User: The target is a CDI immunity protein domain-containing protein from Coriobacteriia.

Target sequence: MKKMQIVLDEEKVLREGMHDLDKMQALIDEILVDEGKLVKGENGFYYPNDYEDGFVAFMSSALILSDYDWFLDNVDTWLWYNSDDYPEDACVEDAKEFFLRNRRKTA

Starting nanobody, numbered sequentially along the chain: QVQLQESGGGLVQAGGSLRLSCAASGNTPIIRVMGWYRQAPGKEREFVAAINRNGFAFYADSVKGRFTISRDNAKNTVYLQMNSLKPEDTAVYYCASNYGKYWGQGTQVTVSS

All structures and binding outcomes here are computed by a model, not measured.

The first variant is R32Y with N52T. What do those residues touch, and how does it fare?

Expert: In CDR1, Arg32 lies against the target's Ile64 and hydrogen-bonds to Tyr68. In CDR2, Asn52 bonds to the target's Ser66, Asp67 and Leu63 backbone. The variant scores far below the start, with no reliable placement on the target. Threonine may be too short to reproduce those bonds, though the loss of arginine could matter as much.

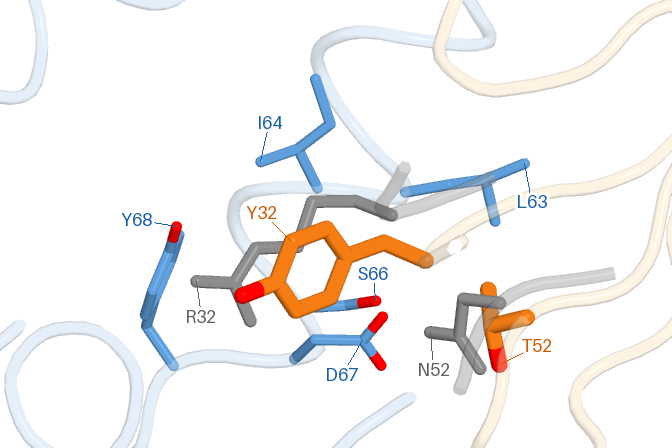
R32Y and N52T near target Leu63, Ile64, Ser66, Asp67 and Tyr68, with old side chains gray, new ones orange and target residues blue. Dashes in these pictures mark polar contacts in a single prediction; the text counts only contacts that most of the models share.

User: What about F56Y with F58T?

Expert: Both are in CDR2. Phe56 rests on the target's Phe99 and Asn102, while Phe58 covers its Met59, Leu63, Trp80 and Phe99. The modelled interface deteriorates. Tyr56 reaches target Leu63, Phe98 and Phe99, but Thr58 keeps only Met59, and binder Asn52 loses contact with target Asp67. A small polar residue probably covers this hydrophobic patch poorly.

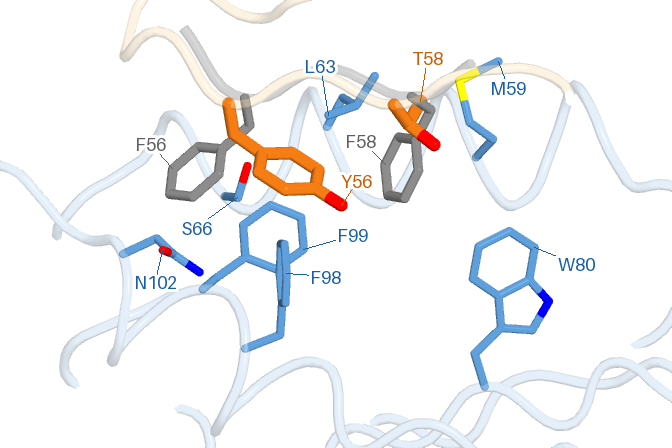
F56Y and F58T beside target Met59, Leu63, Trp80, Phe98 and Phe99.

User: And N54K with Y99L?

Expert: Asn54 in CDR2 hydrogen-bonds to the target's Asp67. Tyr99 in CDR3 nestles among target Glu35, Gly36, Ala57, Ser60 and Ile64, bonding to Ser61 and the Ile31 backbone. By the model, this variant is much less likely to bind, and no dependable pose emerges. Leucine's side chain cannot form hydrogen bonds, and lysine may be too long for the spot beside Asp67.

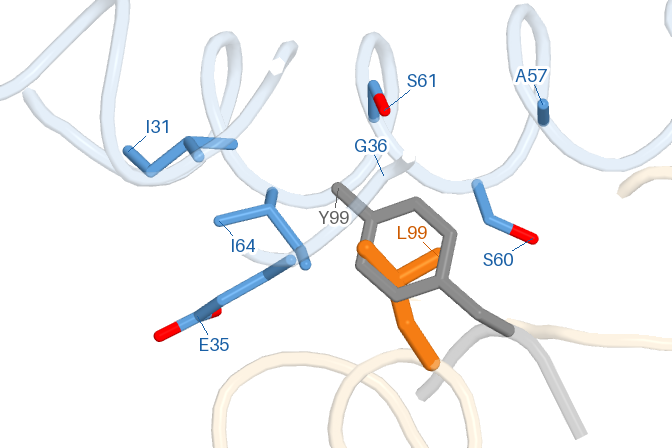
Y99L among target Ile31, Glu35, Gly36, Ser60 and Ser61.

User: How does F56Y do alongside Y99P?

Expert: These replace the ring on target Phe99 and Asn102 and the tyrosine bonded to target Ile31 and Ser61. The result scores far below the start, without a trustworthy pose. F56Y retained a pose earlier, so suspicion falls on proline, which removes the ring's contacts and constrains the CDR3 backbone.

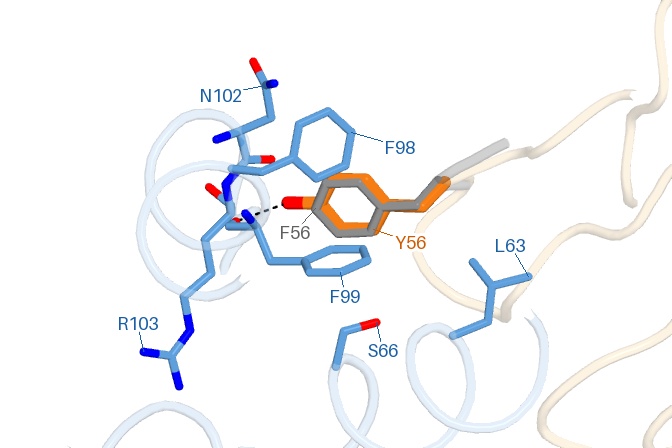
F56Y near target Leu63, Phe98, Phe99 and Asn102.

User: What happens with R32T and F56L?

Expert: Arg32 normally contacts target Ile64 and Tyr68, and Phe56 contacts target Phe99 and Asn102. The modelled interface deteriorates sharply, leaving the nanobody's position uncertain. Leucine remains hydrophobic, whereas threonine gives up arginine's reach and charge, so R32T seems the likelier cause.

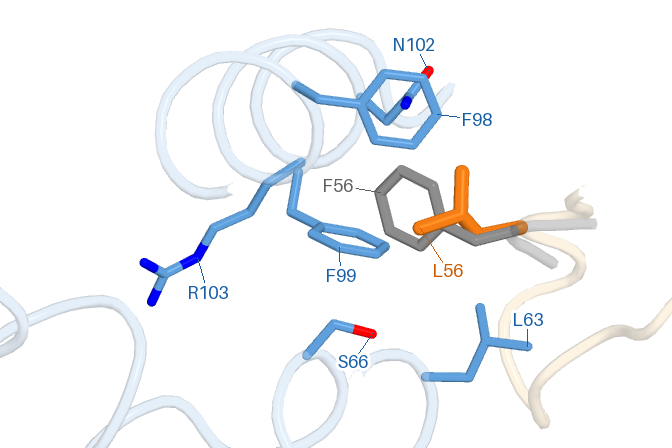
F56L near target Phe98, Phe99 and Asn102.

User: And R32V with N52R?

Expert: This changes the arginine on target Ile64 and Tyr68 and the asparagine bonded to target Leu63, Ser66 and Asp67. It scores far below the start, and the model cannot settle on a complex. Arginine at 52 might seem a good partner for Asp67, but it may not fit where a compact amide sits. Valine at 32 also loses all side-chain hydrogen bonding.

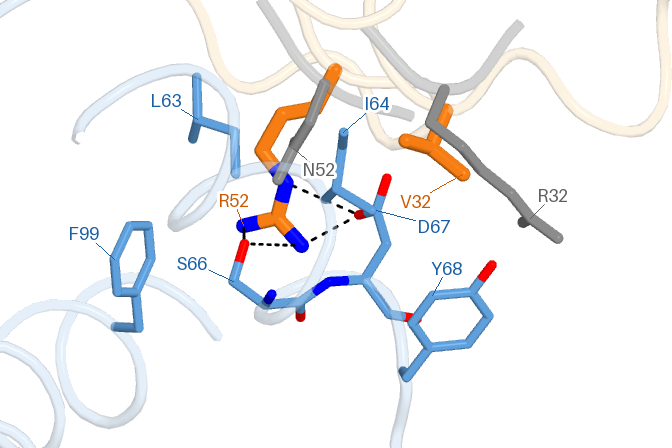
R32V and N52R around target Leu63, Ile64, Ser66, Asp67 and Tyr68.

User: How about N52V with F58T?

Expert: Asn52 supplies bonds to target Leu63, Ser66 and Asp67, and Phe58 covers the patch around target Met59 and Trp80. Binding becomes much less likely, by the model, with no credible pose. F58T did less harm in its earlier pairing, suggesting that a nonpolar residue at 52 adds to the damage.

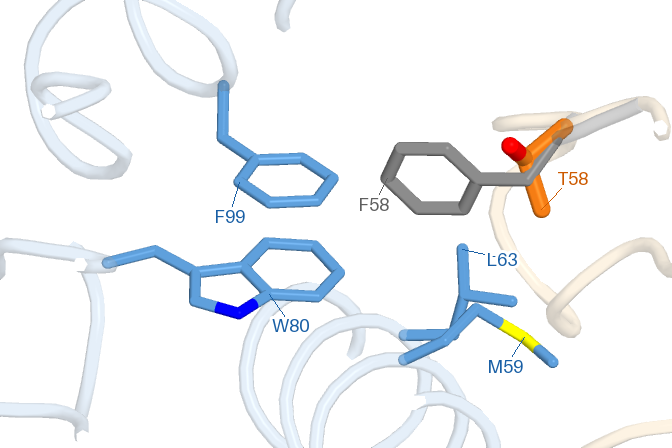
F58T by target Met59, Leu63, Trp80 and Phe99, with the variant overlaid on the earlier design's pose.

User: What do N52Y, N54G and F56S do together?

Expert: Both asparagines bond to the target's Asp67, and Phe56 leans on its Phe99 and Asn102. The variant falls far below the start in score and has no convincing placement. It plausibly disrupts CDR2's hydrogen bonds and hydrophobic contact at once, and glycine may loosen the loop.

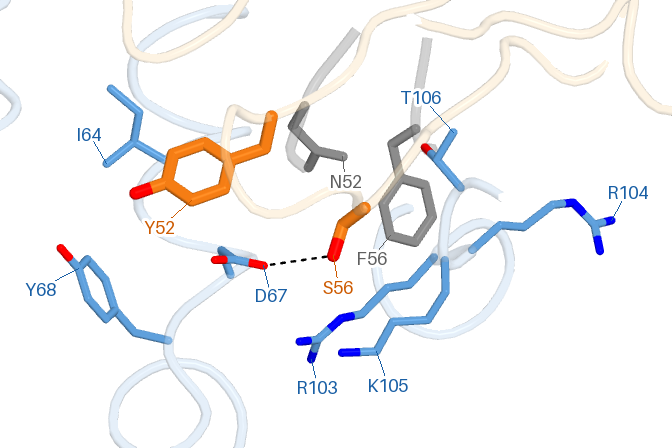
N52Y and F56S with target Ile64, Asp67, Tyr68, Arg103 and Arg104.

User: And V33A, N54D and F58S?

Expert: Val33 in CDR1 touches target Leu63 and Ile64, Asn54 bonds to target Asp67, and Phe58 covers the Met59 patch. The modelled interface deteriorates badly, and no reliable pose remains. Two hydrophobic side chains shrink while a negative charge arrives beside Asp67, and any of these could be responsible.

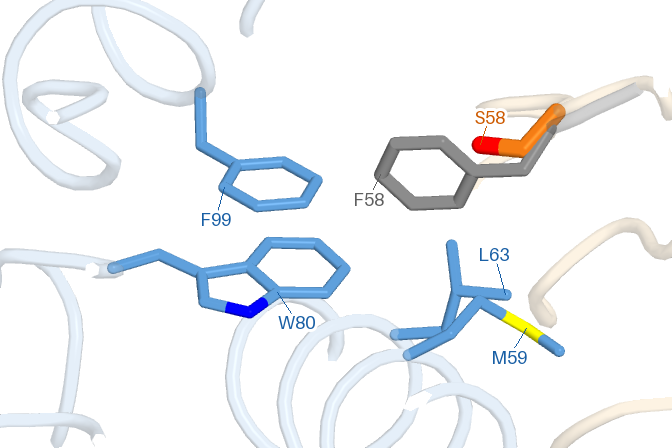
F58S by target Met59, Leu63, Trp80 and Phe99, with the variant superimposed on the earlier design's pose.

User: What about F56D with Y99H?

Expert: Phe56 sits on target Phe99 and Asn102, while Tyr99 bonds to target Ile31 and Ser61. The modelled interface improves, and this becomes the working design. His99 preserves the tyrosine's contacts, probably because it too is a ring that can hydrogen-bond. Asp56 still touches target Phe99 and forms a salt bridge with Arg103. Binder Arg32 moves from target Ile64 to a salt bridge with Asp67, which Asn52 lets go. The new charge pairs may explain the gain.

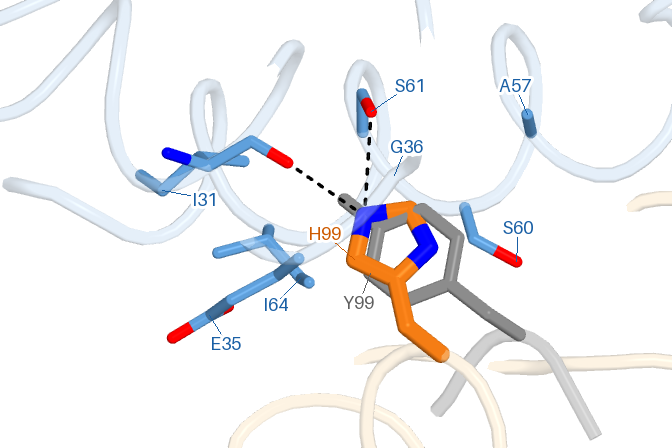
Y99H among target Ile31, Glu35, Gly36, Ser60 and Ser61.

User: How do N54S and N98E fare on that design?

Expert: Asn54 now bonds to target Asp67 and touches Arg103, and Asn98 in CDR3 lies against target Ile64. The variant scores above the working design and replaces it. Ser54 bonds to Asp67 through both backbone and side chain, while Glu98 stays on Ile64. Binder Asn52 regains its Asp67 bond, and Arg32 leaves target Asp67 and Tyr68 for Ile64 and a salt bridge with Glu35. Serine may let CDR2 seat more closely, though neither mutation is tested alone.

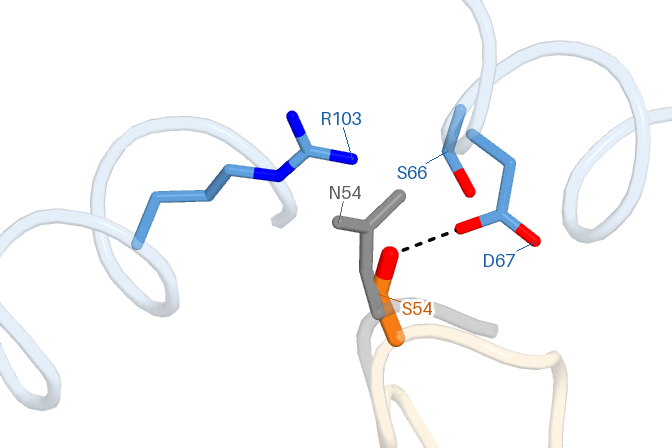
N54S beside target Ser66, Asp67 and Arg103.

User: And R32G with N52E?

Expert: Arg32 now pairs with target Glu35 and touches Ile64, and Asn52 bonds to target Leu63, Ser66 and Asp67. The model rates binding much less likely and finds no dependable pose. Glycine cannot make the salt bridge, and glutamate would probably be repelled by Asp67.

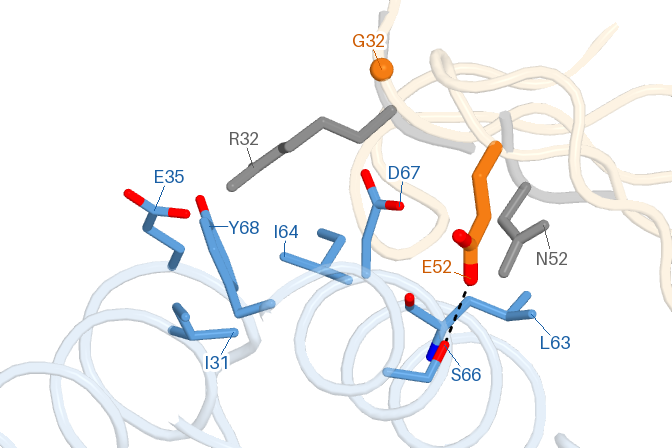
R32G and N52E near target Glu35, Leu63, Ile64, Ser66 and Asp67.

User: What happens with I51M and N52Y?

Expert: Ile51 in CDR2 only grazes target Leu63, while Asn52 makes its three hydrogen bonds. The modelled interface deteriorates greatly, and the nanobody shifts. Met51 has no lasting contact. Tyr52 touches target Leu63, Asp67 and Arg103 but bonds only to Ser66, and binder Arg53 and Ser54 lose their backbone bonds to Asp67. The bulky ring likely pushes the loop out of place.

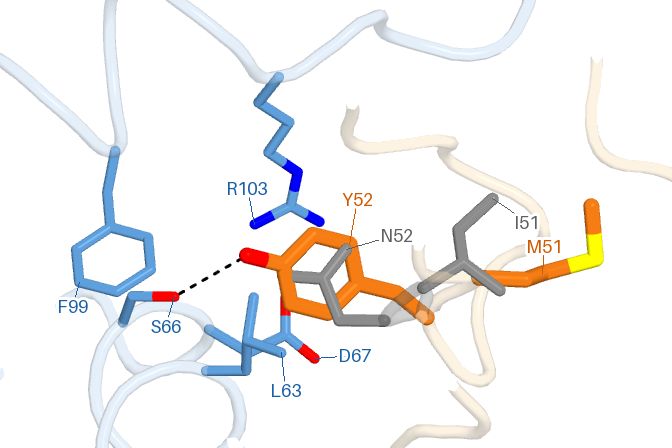
I51M and N52Y near target Leu63, Ser66, Asp67 and Arg103.

User: How about R32K, A50D and N52E?

Expert: Arg32 pairs with target Glu35, Ala50 in CDR2 touches target Met59, and Asn52 bonds around target Asp67. This scores far below the working design, with its placement unresolved. Lysine keeps the positive charge, but the two acids would face a hydrophobic methionine and another acid. That makes it hard to judge lysine itself.

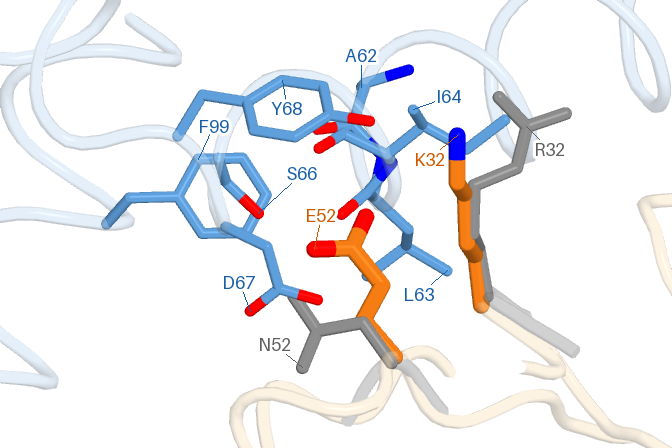
R32K and N52E near target Leu63, Ile64, Ser66 and Asp67, with the variant laid over the earlier design's pose.

User: And D56I, A57T and H99Y?

Expert: Asp56 touches target Phe99 but now sits near the like-charged Asp67. Binder Ala57 in CDR2 just brushes target Phe98. His99 contacts target Glu35, Gly36, Ala57 and Ser60, no longer bonding to Ile31 or Ser61. By the model, the variant is more likely to bind, so it becomes the working design. Ile56 rests on target Phe99 and Asn102, and Thr57 remains peripheral. Tyr99 recovers both bonds and the Ile64 contact. Relief of charge repulsion and tyrosine's longer reach could both contribute.

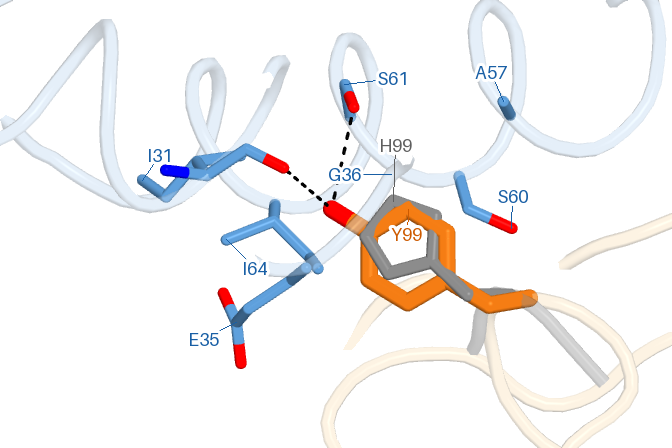
H99Y among target Ile31, Glu35, Ser60, Ser61 and Ile64.

User: What do P29D and E98D do?

Expert: Pro29 in CDR1 has no stable target contact, and Glu98 lies against target Ile64. The variant scores below the working design. Asp29 also stays clear of the target, and the shorter Asp98 only skims target Ser60 and Ile64. Reduced contact may be the cause, or losing proline may loosen CDR1, which the contacts would not reveal.

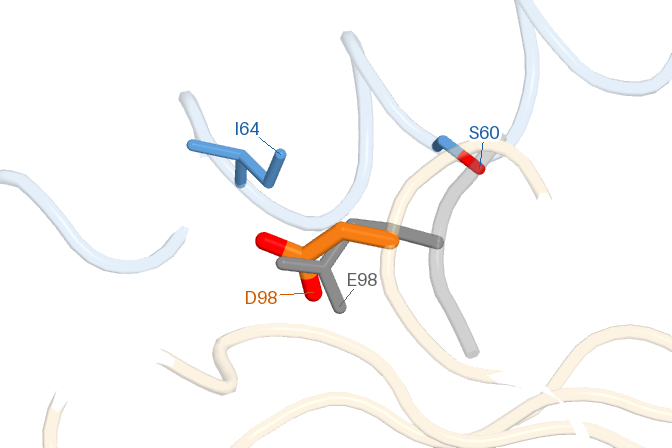
E98D beside target Ser60 and Ile64.

User: And S54A with I56F?

Expert: Ser54 now hydrogen-bonds to target Asp67 and, through backbone, to Arg104. Ile56 touches target Phe99 and Asn102. The modelled interface deteriorates. Phe56 keeps those contacts and adds target Phe98, but Ala54 hardly reaches Asp67 or Arg104. The missing hydroxyl is the likelier explanation.

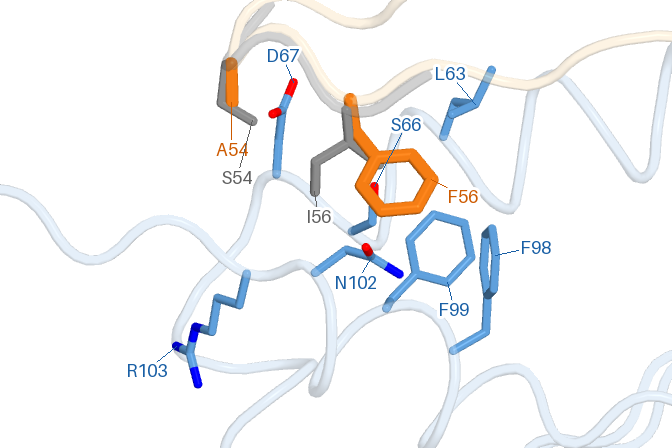
S54A and I56F near target Asp67, Phe98, Phe99 and Asn102.

User: How does R32Y do with Y99R?

Expert: Arg32 holds target Glu35 and Ile64, while Tyr99 fills the site between target Ile31 and Ser61. Binding is far less likely, by the model. Tyr32 makes only glancing contact with target Asp67 and Tyr68. Arg99 keeps the Ile31 and Ser61 bonds and pairs with Glu35, but loses target Ala57 and Ile64. Binder Glu98 also leaves Ile64. The relocated salt bridge apparently cannot make up for the lost packing.

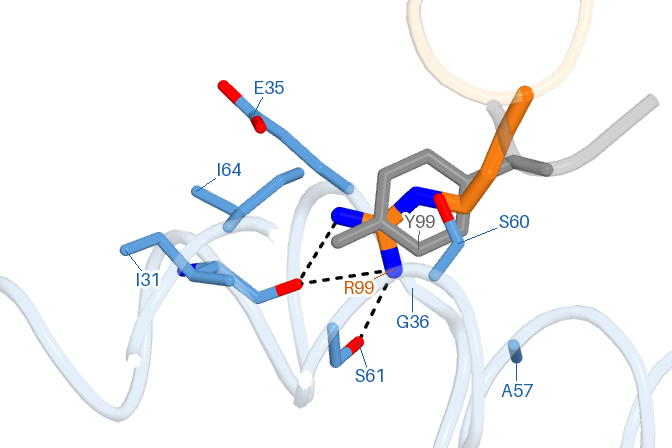
Y99R among target Ile31, Glu35, Ala57, Ser61 and Ile64.

User: What about I51Y with S54V?

Expert: Ile51 lightly touches target Leu63, and Ser54 bonds to target Asp67 and Arg104. The variant scores far below the working design. Tyr51 finds no steady partner, Val54 touches Asp67 without bonding, and binder Arg53 loses its backbone bond there. Valine probably suits this polar site poorly, though the tyrosine may also distort the loop.

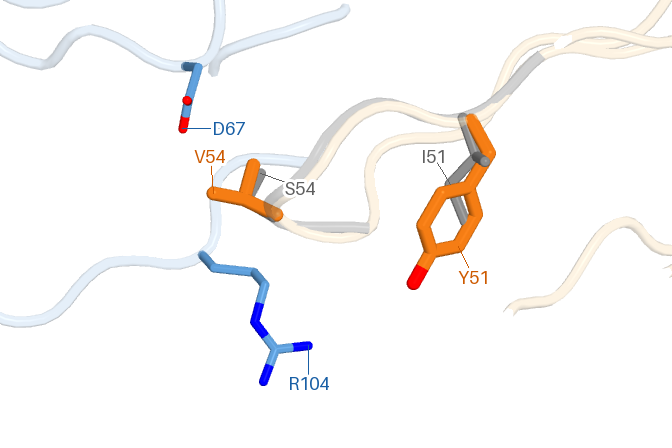
I51Y and S54V near target Asp67 and Arg104.

User: Which design is best overall, and what does this target want from a binder?

Expert: The best carries N54S, F56I, A57T and N98E, with Tyr99 restored. It scores far above the start, and its interface is predicted with confidence.

Final sequence: QVQLQESGGGLVQAGGSLRLSCAASGNTPIIRVMGWYRQAPGKEREFVAAINRSGITFYADSVKGRFTISRDNAKNTVYLQMNSLKPEDTAVYYCASEYGKYWGQGTQVTVSS

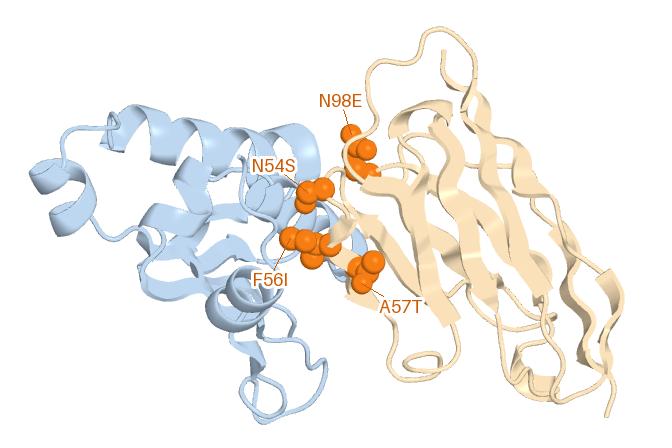
The final complex, with the target pale blue, the binder pale orange and side chains that differ from the start as orange spheres.

Every variant combines mutations, so the preferences at individual positions are inferences.

The predictions favor compact, uncharged hydrogen-bonding residues facing the target's Ser66 and Asp67: Asn52 and Ser54, supported by the backbone of Arg53. They favor keeping Arg32, which pairs with target Glu35 and lies on Ile64. Every variant replacing Arg32 or Asn52 scores far lower.

Binder position 99 appears to need a hydrogen-bonding ring between target Ile31 and Ser61, with tyrosine in the best design and histidine workable. The target's hydrophobic face around Phe55, Val56, Met59, Leu63 and Trp80 is covered by the binder's large Phe58, together with Val33, Tyr37, Phe47 and Ala50. Position 56 is more flexible, with isoleucine on target Phe99 in the best design, and Glu98 adds contact with target Ile64.

The predictions argue against bulky or acidic residues at binder position 52, charged or nonpolar ones at 54, small polar ones at 58, and giving up the ring at 99.